The target was an SRPBCC family protein from Microbacteriaceae.

Target sequence: MNTIEVRGEVAAPASEVWSLLGDFGGVASWNPFVENARIDGDGIGMTRTVTAAGGARVIERLDVHDDDARHIRYTVELESGARSIADIRLEAGRDDTTAVVWQSIREGALTDEQQNSIIATLRSRIDALAEALTRRCTEERAS

Starting minibinder sequence: MKYNLAKMTLEEVLEAMREVAEKFTSADEYKRFVLKNLGGFLILNVDKGSVGTEFFEVLDEQMEKIEEANQ

Structure prediction before any mutation:
């Protein structure tokens, strides 16, 4: 098992970050890589079939969802059969900020290049949460 | 034009990112377009060598060029 962890800070309260991250079925609303997400089931064990433009598809199964701990974990399975686990926890910071702690847990050894590529991609996911919250705030004020 | 990401190489994706940048005056709009339309390549390939780092290096480079050209 190889665990890659990225930590990022978002200038929003943990409850607001969780309103996006904790909504398993609503991932397309904030994640720019996602064109469509089809939901099957409800609660723990539910899946989302995520489709990106260009036809990339992954199936993700919800394994942990704890609103009090602000902790979500899901299994990621590519069409190739390759699997990883996404484990994400929020930590409330000072001044209405949130640390997002995003782990990717994978089998097999990774080269430094592979690790750095995964880190860059996870960083982009955290940035997407921050950007989505900024857009939501701007839209509410302009309405 | 839709991209057929399963049949593209990394170099073809990076080239597409550079070519499309000329159509944008906003770095934020460019970023959203690229992640939406070309980011699927990362889903398929992120753990293959340096794909993620090269993708984001070009993204950042093009965003800087757009910002500089439109000040």
């Amino acid at each position: 098992m190889n665990t890659i962890e990225v930590r990022g800070e978002v200038a929003a309260p943990a409850s607001e970050v969780w309103s996006l991250l904790g909504d398993f079925g609503g991932v397309a609303s904030w994640n720019p890589f996602v064109e469509n997400a089809r939901i099957d089931g409800d609660g723990i064990g539910m899946t989302r079939t995520v489709t990106a433009a260009g036809g990339a598809r992954v199936i993700e199964r919800l394994d942990v969802h704890d609103d009090d701990a602000r902790h979500i974990r899901y299994t990621v399975e590519l069409e190739s059969g390759a699997r990883s686990i996404a484990d994400i926890r929020l930590e409330a910071g000072r001044d209405d900020t949130t640390a997002v702690v995003w782990q990717s847990i994978r089998e097999g050894a990774l080269t430094d290049e592979q690790q750095n590529s995964i880190i860059a991609t996870l960083r982009s996911r955290i940035d997407a949460l921050a950007e989505a919250l900024t857009r939501r705030c701007t839209e509410e004020r302009a309405s | 034009m839709k991209y057929n990401l399963a049949k593209m190489t990394l170099e073809e994706v990076l080239e597409a990112m550079r070519e499309v940048a000329e159509k944008f005056t906003s770095a934020d709009e460019y970023k959203r377009f690229v992640l939406k339309n070309l980011g699927g390549f990362l889903i398929l390939n992120v753990d293959k060598g340096s794909v993620g780092t090269e993708f984001f290096e070009v993204l950042d480079e093009q965003m800087e060029k757009i910002e500089e050209a439109n000040q």

Every structure and every judgment about binding here came from computation, not from experiment.

The R32E+G39V+G49K variant showed greatly reduced predicted binding. No reliable pose emerged, so only the starting contacts offered clues. Binder R32 had sat near the like-charged target R135, G39 had grazed target F33, and the backbone of G49 had hydrogen-bonded to target S117. Glutamate should have suited a neighboring arginine, so crowding where the glycines had been was a plausible cause, though untested. The starting design remained the parent sequence.

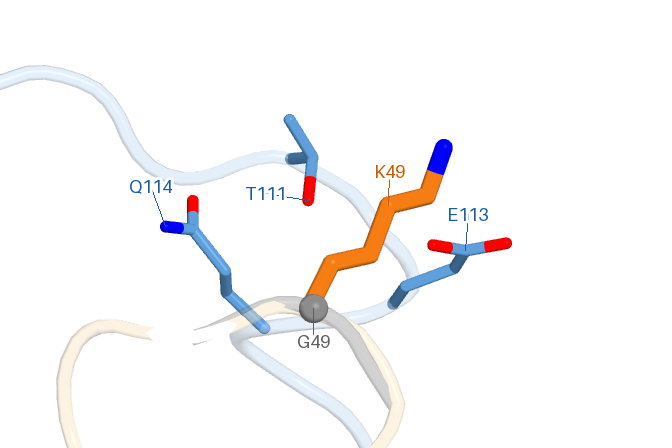
G49K near target T111, E113 and Q114, with the variant laid onto the earlier pose, the old side chain gray, the new one orange and target residues blue. Dashes in these pictures mark polar contacts in a single prediction; the text counts only contacts that most of the models share.

For K36A+L42A+G49E, predicted binding was sharply diminished, again without a dependable pose. K36 had only brushed target P32 and A53, but L42 had rested against target F33, and alanine would cover much less of that ring. Both a positive and a negative side chain at binder position 49 had now appeared in poor variants, hinting that size mattered more than charge.

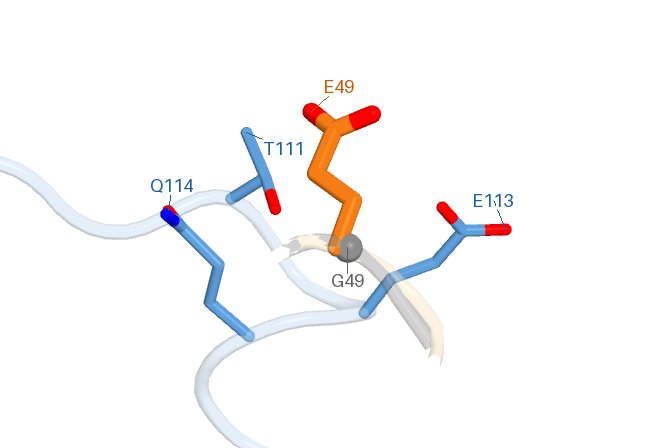
G49E with target T111, E113 and Q114.

L35F+D47Q+S50R was classified as affinity-reducing in the prediction. Binder F35 kept leucine's contacts with target P32 and F33, Q47 kept the backbone hydrogen bond to target Q114, and R50 leaned on target E113, which serine had hardly reached. However, binder G49 and V51 lost their backbone hydrogen bonds to target S117, while V46 gained one. That shift at the start of helix 3 may have been the cost, and the parent sequence stayed unchanged.

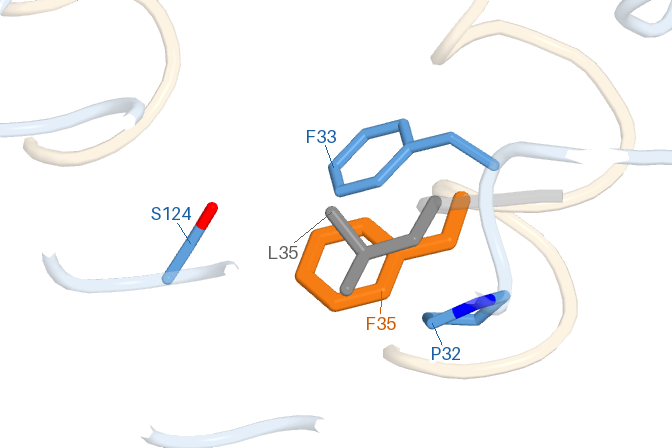
L35F with target P32, F33 and S124.

With K36R+I43M+T53V, predicted binding improved. Binder I43 had packed against target A56, whereas M43 also reached target A52 and V58, suggesting that a long, flexible, nonpolar side chain fitted this patch. R36 traded lysine's faint contacts for packing against target E35. V53 retained threonine's contact with target N116 and its backbone hydrogen bond to target S117. No single replacement could claim the gain, and all three entered the parent sequence.

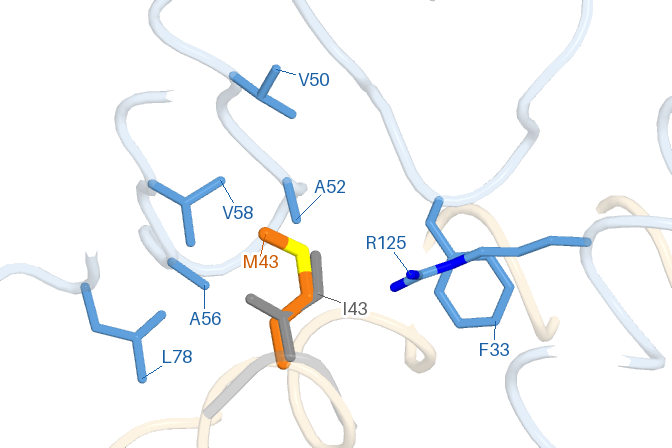
I43M with target F33, V50, A52, A56, V58, L78 and R125.

The model output for N37H+S50R was essentially unaltered binding. Histidine grazed target A53 as asparagine had, and arginine lay against target E113 as serine did in this parent, with no salt bridge despite the opposite charges. A backbone hydrogen bond between binder G49 and target Q114 disappeared at little apparent cost. Neither replacement was kept.

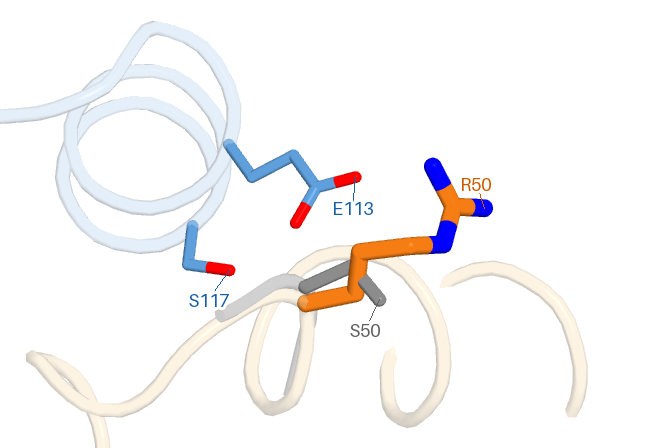
S50R with target E113 and S117.

The R32A+D47N variant showed much weaker predicted binding. Alanine removed the like-charge pairing with target R135 but made no lasting contact of its own. In this parent, binder D47 had formed a salt bridge with target R106, which neutral asparagine reduced to a hydrogen bond. The backbone bond from position 47 to target Q114 survived, while the one from G49 did not. Losing the salt bridge or arginine's long side chain could each have contributed.

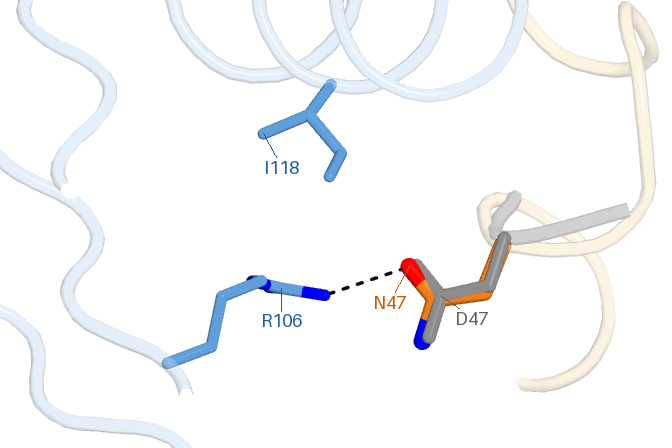
D47N with target R106 and I118.

For A6K+N37H+V46P, predicted binding was enhanced. Binder K6 just reached target G54, where alanine had made no stable contact, and H37 still only brushed target A53. In the loop before helix 3, V46 had packed against target S117 and I118, while P46 met target L78 instead. Proline restricts the backbone and may have settled the loop in a better arrangement.

Elsewhere, binder K31 gained a salt bridge with target D127, V53 met target E113, and D28 came near the like-charged target E131. Binder G49 lost its bonds to target Q114 and S117, and S50 left target E113. This variant became the parent sequence.

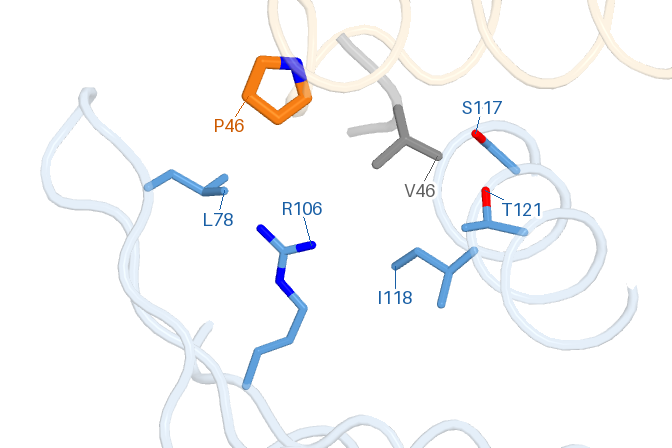
V46P with target L78, R106, S117, I118 and T121.

The prediction classed D28P+L42Q+F56V as strongly affinity-reducing, with no trustworthy pose. Binder F56 had lain across A120, T121 and S124 on a target helix, a span that valine would struggle to cover. Glutamine put a polar group where L42 had met target F33. Proline removed the charge near target E131 but could have distorted binder helix 2. Any of these might have explained the drop.

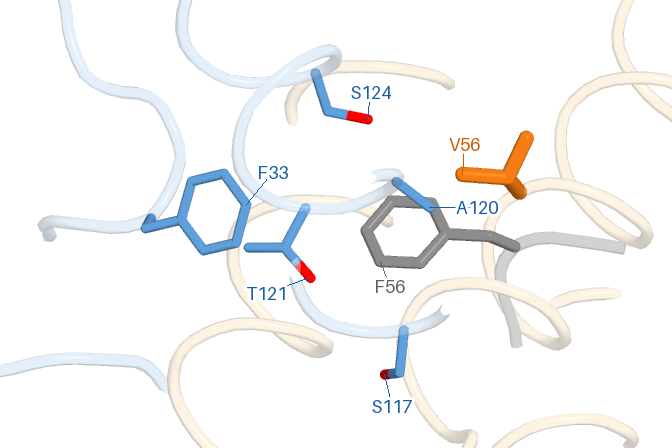
F56V with target F33, S117, A120, T121 and S124.

With R32P+G52A, predicted binding weakened greatly. Binder A52 packed against target S117 and made a backbone hydrogen bond to it, where glycine had barely made contact. But R32 had been packing against target R135 despite their shared charge, and the proline only grazed target P32.

Contacts shifted along helix 2, as might follow from a proline within it. Binder H37, L38 and M43 gained packing on target A53, F33 and R57, respectively, and D28 moved away from target E131. Meanwhile, binder L42 left target F33 and K31 lost its salt bridge with target D127.

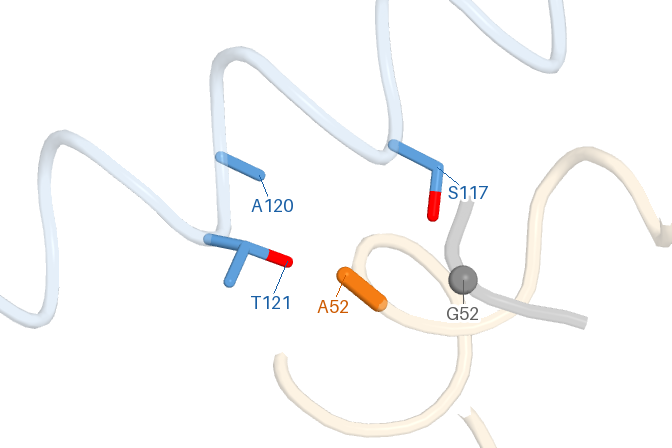
G52A with target S117, A120 and T121.

The model output for R32V+M43L was impaired binding. Valine gave up the packing against target R135 and only skimmed target P32 and E131. Leucine held on to target A56 and V58 but missed target A52, which methionine had reached. Both replacements shortened a side chain and lost packing, so their effects could not be separated.

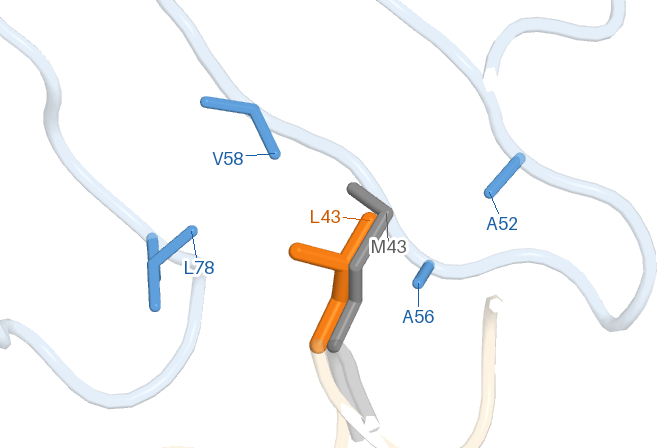
M43L with target A52, A56, V58 and L78.

The M43L+V53H variant showed reduced predicted binding. Leucine again fell short of target A52. Binder H53 gave up valine's packing against target E113 and scarcely touched target S117, and a new contact between binder R36 and target P32 did not compensate. The repeated loss supported methionine at position 43, although leucine was never tried alone.

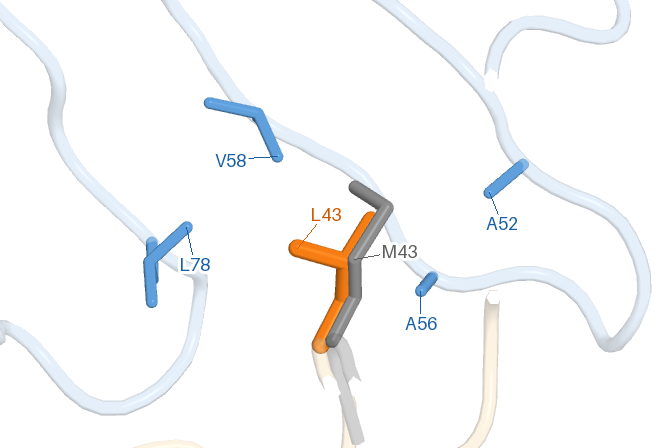
M43L beside target A52, A56, V58 and L78.

For R36K+H37N+V53T, predicted binding was heavily diminished. All three replacements restored starting residues. Binder K36 lost the packing against target E35 and merely brushed target P32 and A53, while N37 grazed A53 as histidine had. T53 moved from target E113 to N116, and binder G52 gained a backbone hydrogen bond to target S117. Arginine's broad tip and valine's nonpolar surface may have packed better, but these modest changes did not fully explain so large a fall.

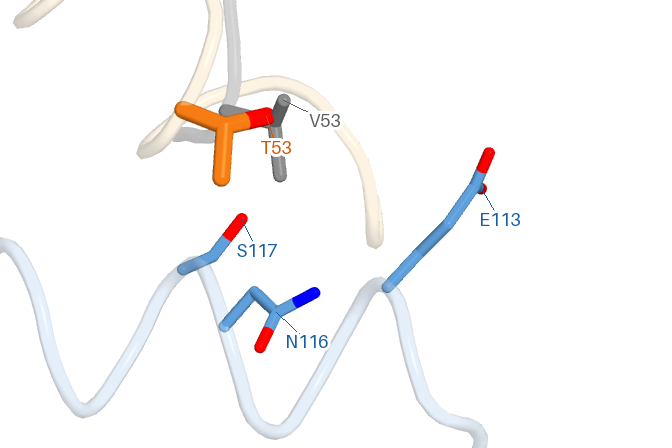
V53T with target E113, N116 and S117.

H37Y+G40Q was classified as severely affinity-reducing in the model, and no convincing pose was found. Binder H37 had skimmed target A53, and G40 had lightly touched target A52, A53 and A56. A glycine already within reach of the target probably left little room for glutamine, though the larger tyrosine could also have interfered.

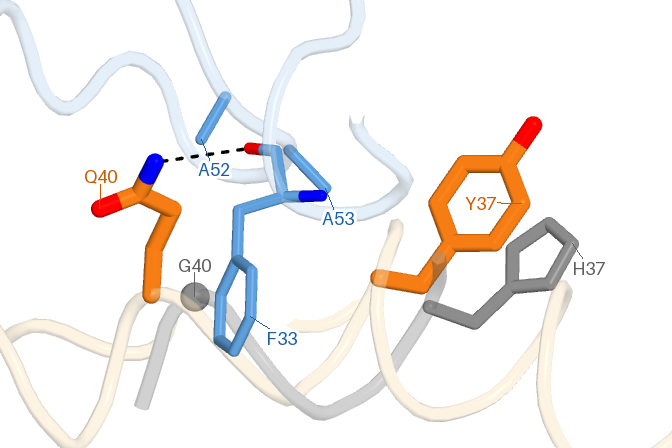
G40Q and H37Y with target F33, A52 and A53.

With D28K+L35F, predicted binding improved. Lysine removed the like-charge pairing with target E131, though it hardly touched that residue. Binder F35 kept the packing on target P32 and F33 and extended it to target S124, while binder K31 lost its salt bridge with target D127. L35F had earlier appeared in a weaker variant, where it did not reach S124, so the gain may have depended on that added reach, on the charge reversal, or on both. Both replacements joined the parent sequence.

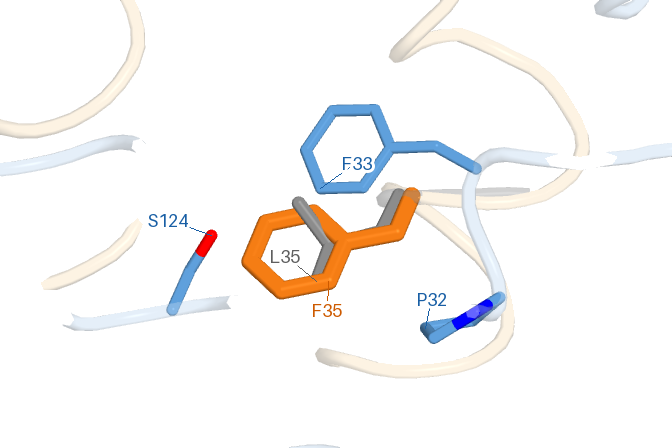
L35F beside target P32, F33 and S124.

The model output for L42N+L44K+D47N was badly impaired binding, with no reliable pose. Binder L42 and L44 had packed against target F33 and A56, respectively, and D47 had made a backbone hydrogen bond to target Q114. Placing polar and charged groups against those nonpolar residues was a likely cause, although D47N had also featured in an earlier large drop.

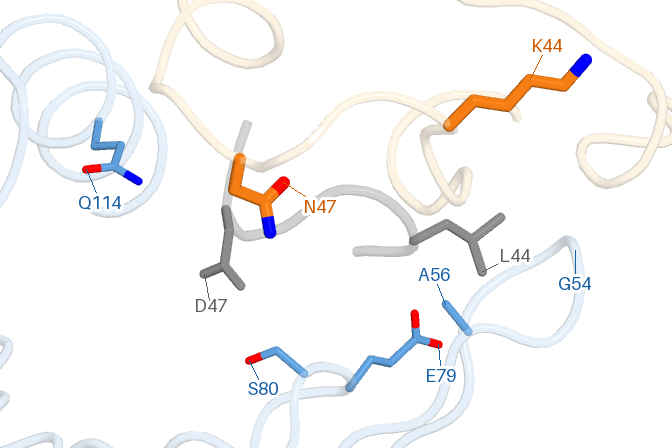
D47N and L44K near target G54, A56, E79, S80 and Q114, with the variant laid onto the earlier pose.

The L5Q+L42R variant showed far weaker predicted binding and could not be placed with confidence. Binder L5 had rested on target G54 and L42 on target F33, and both nonpolar side chains became polar or charged. Alanine, glutamine, asparagine and arginine at position 42 had each accompanied the loss of a reliable pose, which pointed to a need for nonpolar bulk there, though none was tested alone.

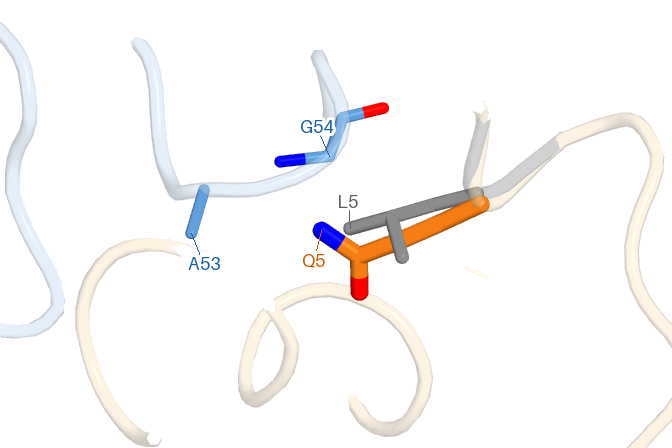
L5Q with target A53 and G54.

The best design overall was the D28K+L35F variant, which carried A6K+D28K+L35F+K36R+N37H+I43M+V46P+T53V relative to the start. Its modelled interface was confident, and its predicted binding was far better than that of the starting design.

Final sequence: MKYNLKKMTLEEVLEAMREVAEKFTSAKEYKRFVFRHLGGFLMLNPDKGSVGVEFFEVLDEQMEKIEEANQ

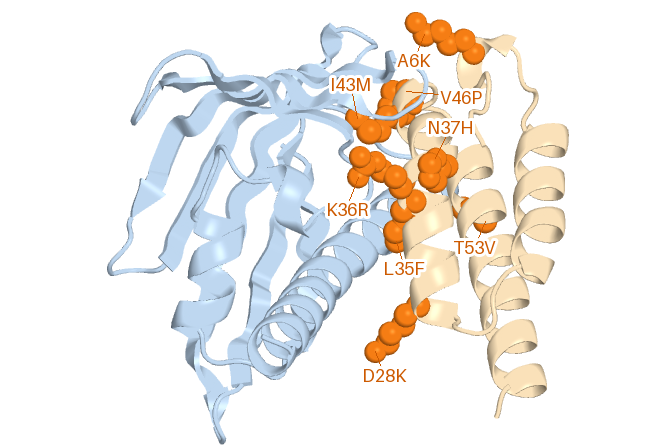
The whole final complex, with the target pale blue, the binder pale orange and side chains that differ from the start as orange spheres.

Overall, the predictions favored nonpolar packing, with the caveat that every variant combined several replacements. On the binder, that meant leucine at 42 and phenylalanine at 35 around target F33, a long methionine at 43 across target A52, A56 and V58, and leucines at 5 and 44 against target G54 and A56. Phenylalanine at 56 covered target A120, T121 and S124, and valine at 53 met target E113. Among polar residues, the predictions favored keeping binder K31 for its salt bridge with target E131, D47 near target Q114, and arginine at 32 and 36. Proline at loop position 46 and lysine at 28 both arrived with predicted gains.

They disfavored small or polar residues at binder position 42, large side chains in place of the glycines at 39, 40 and 49, and proline within helix 2. They also argued against removing binder R32 merely because it faced target R135, since every variant that replaced it was predicted to bind worse.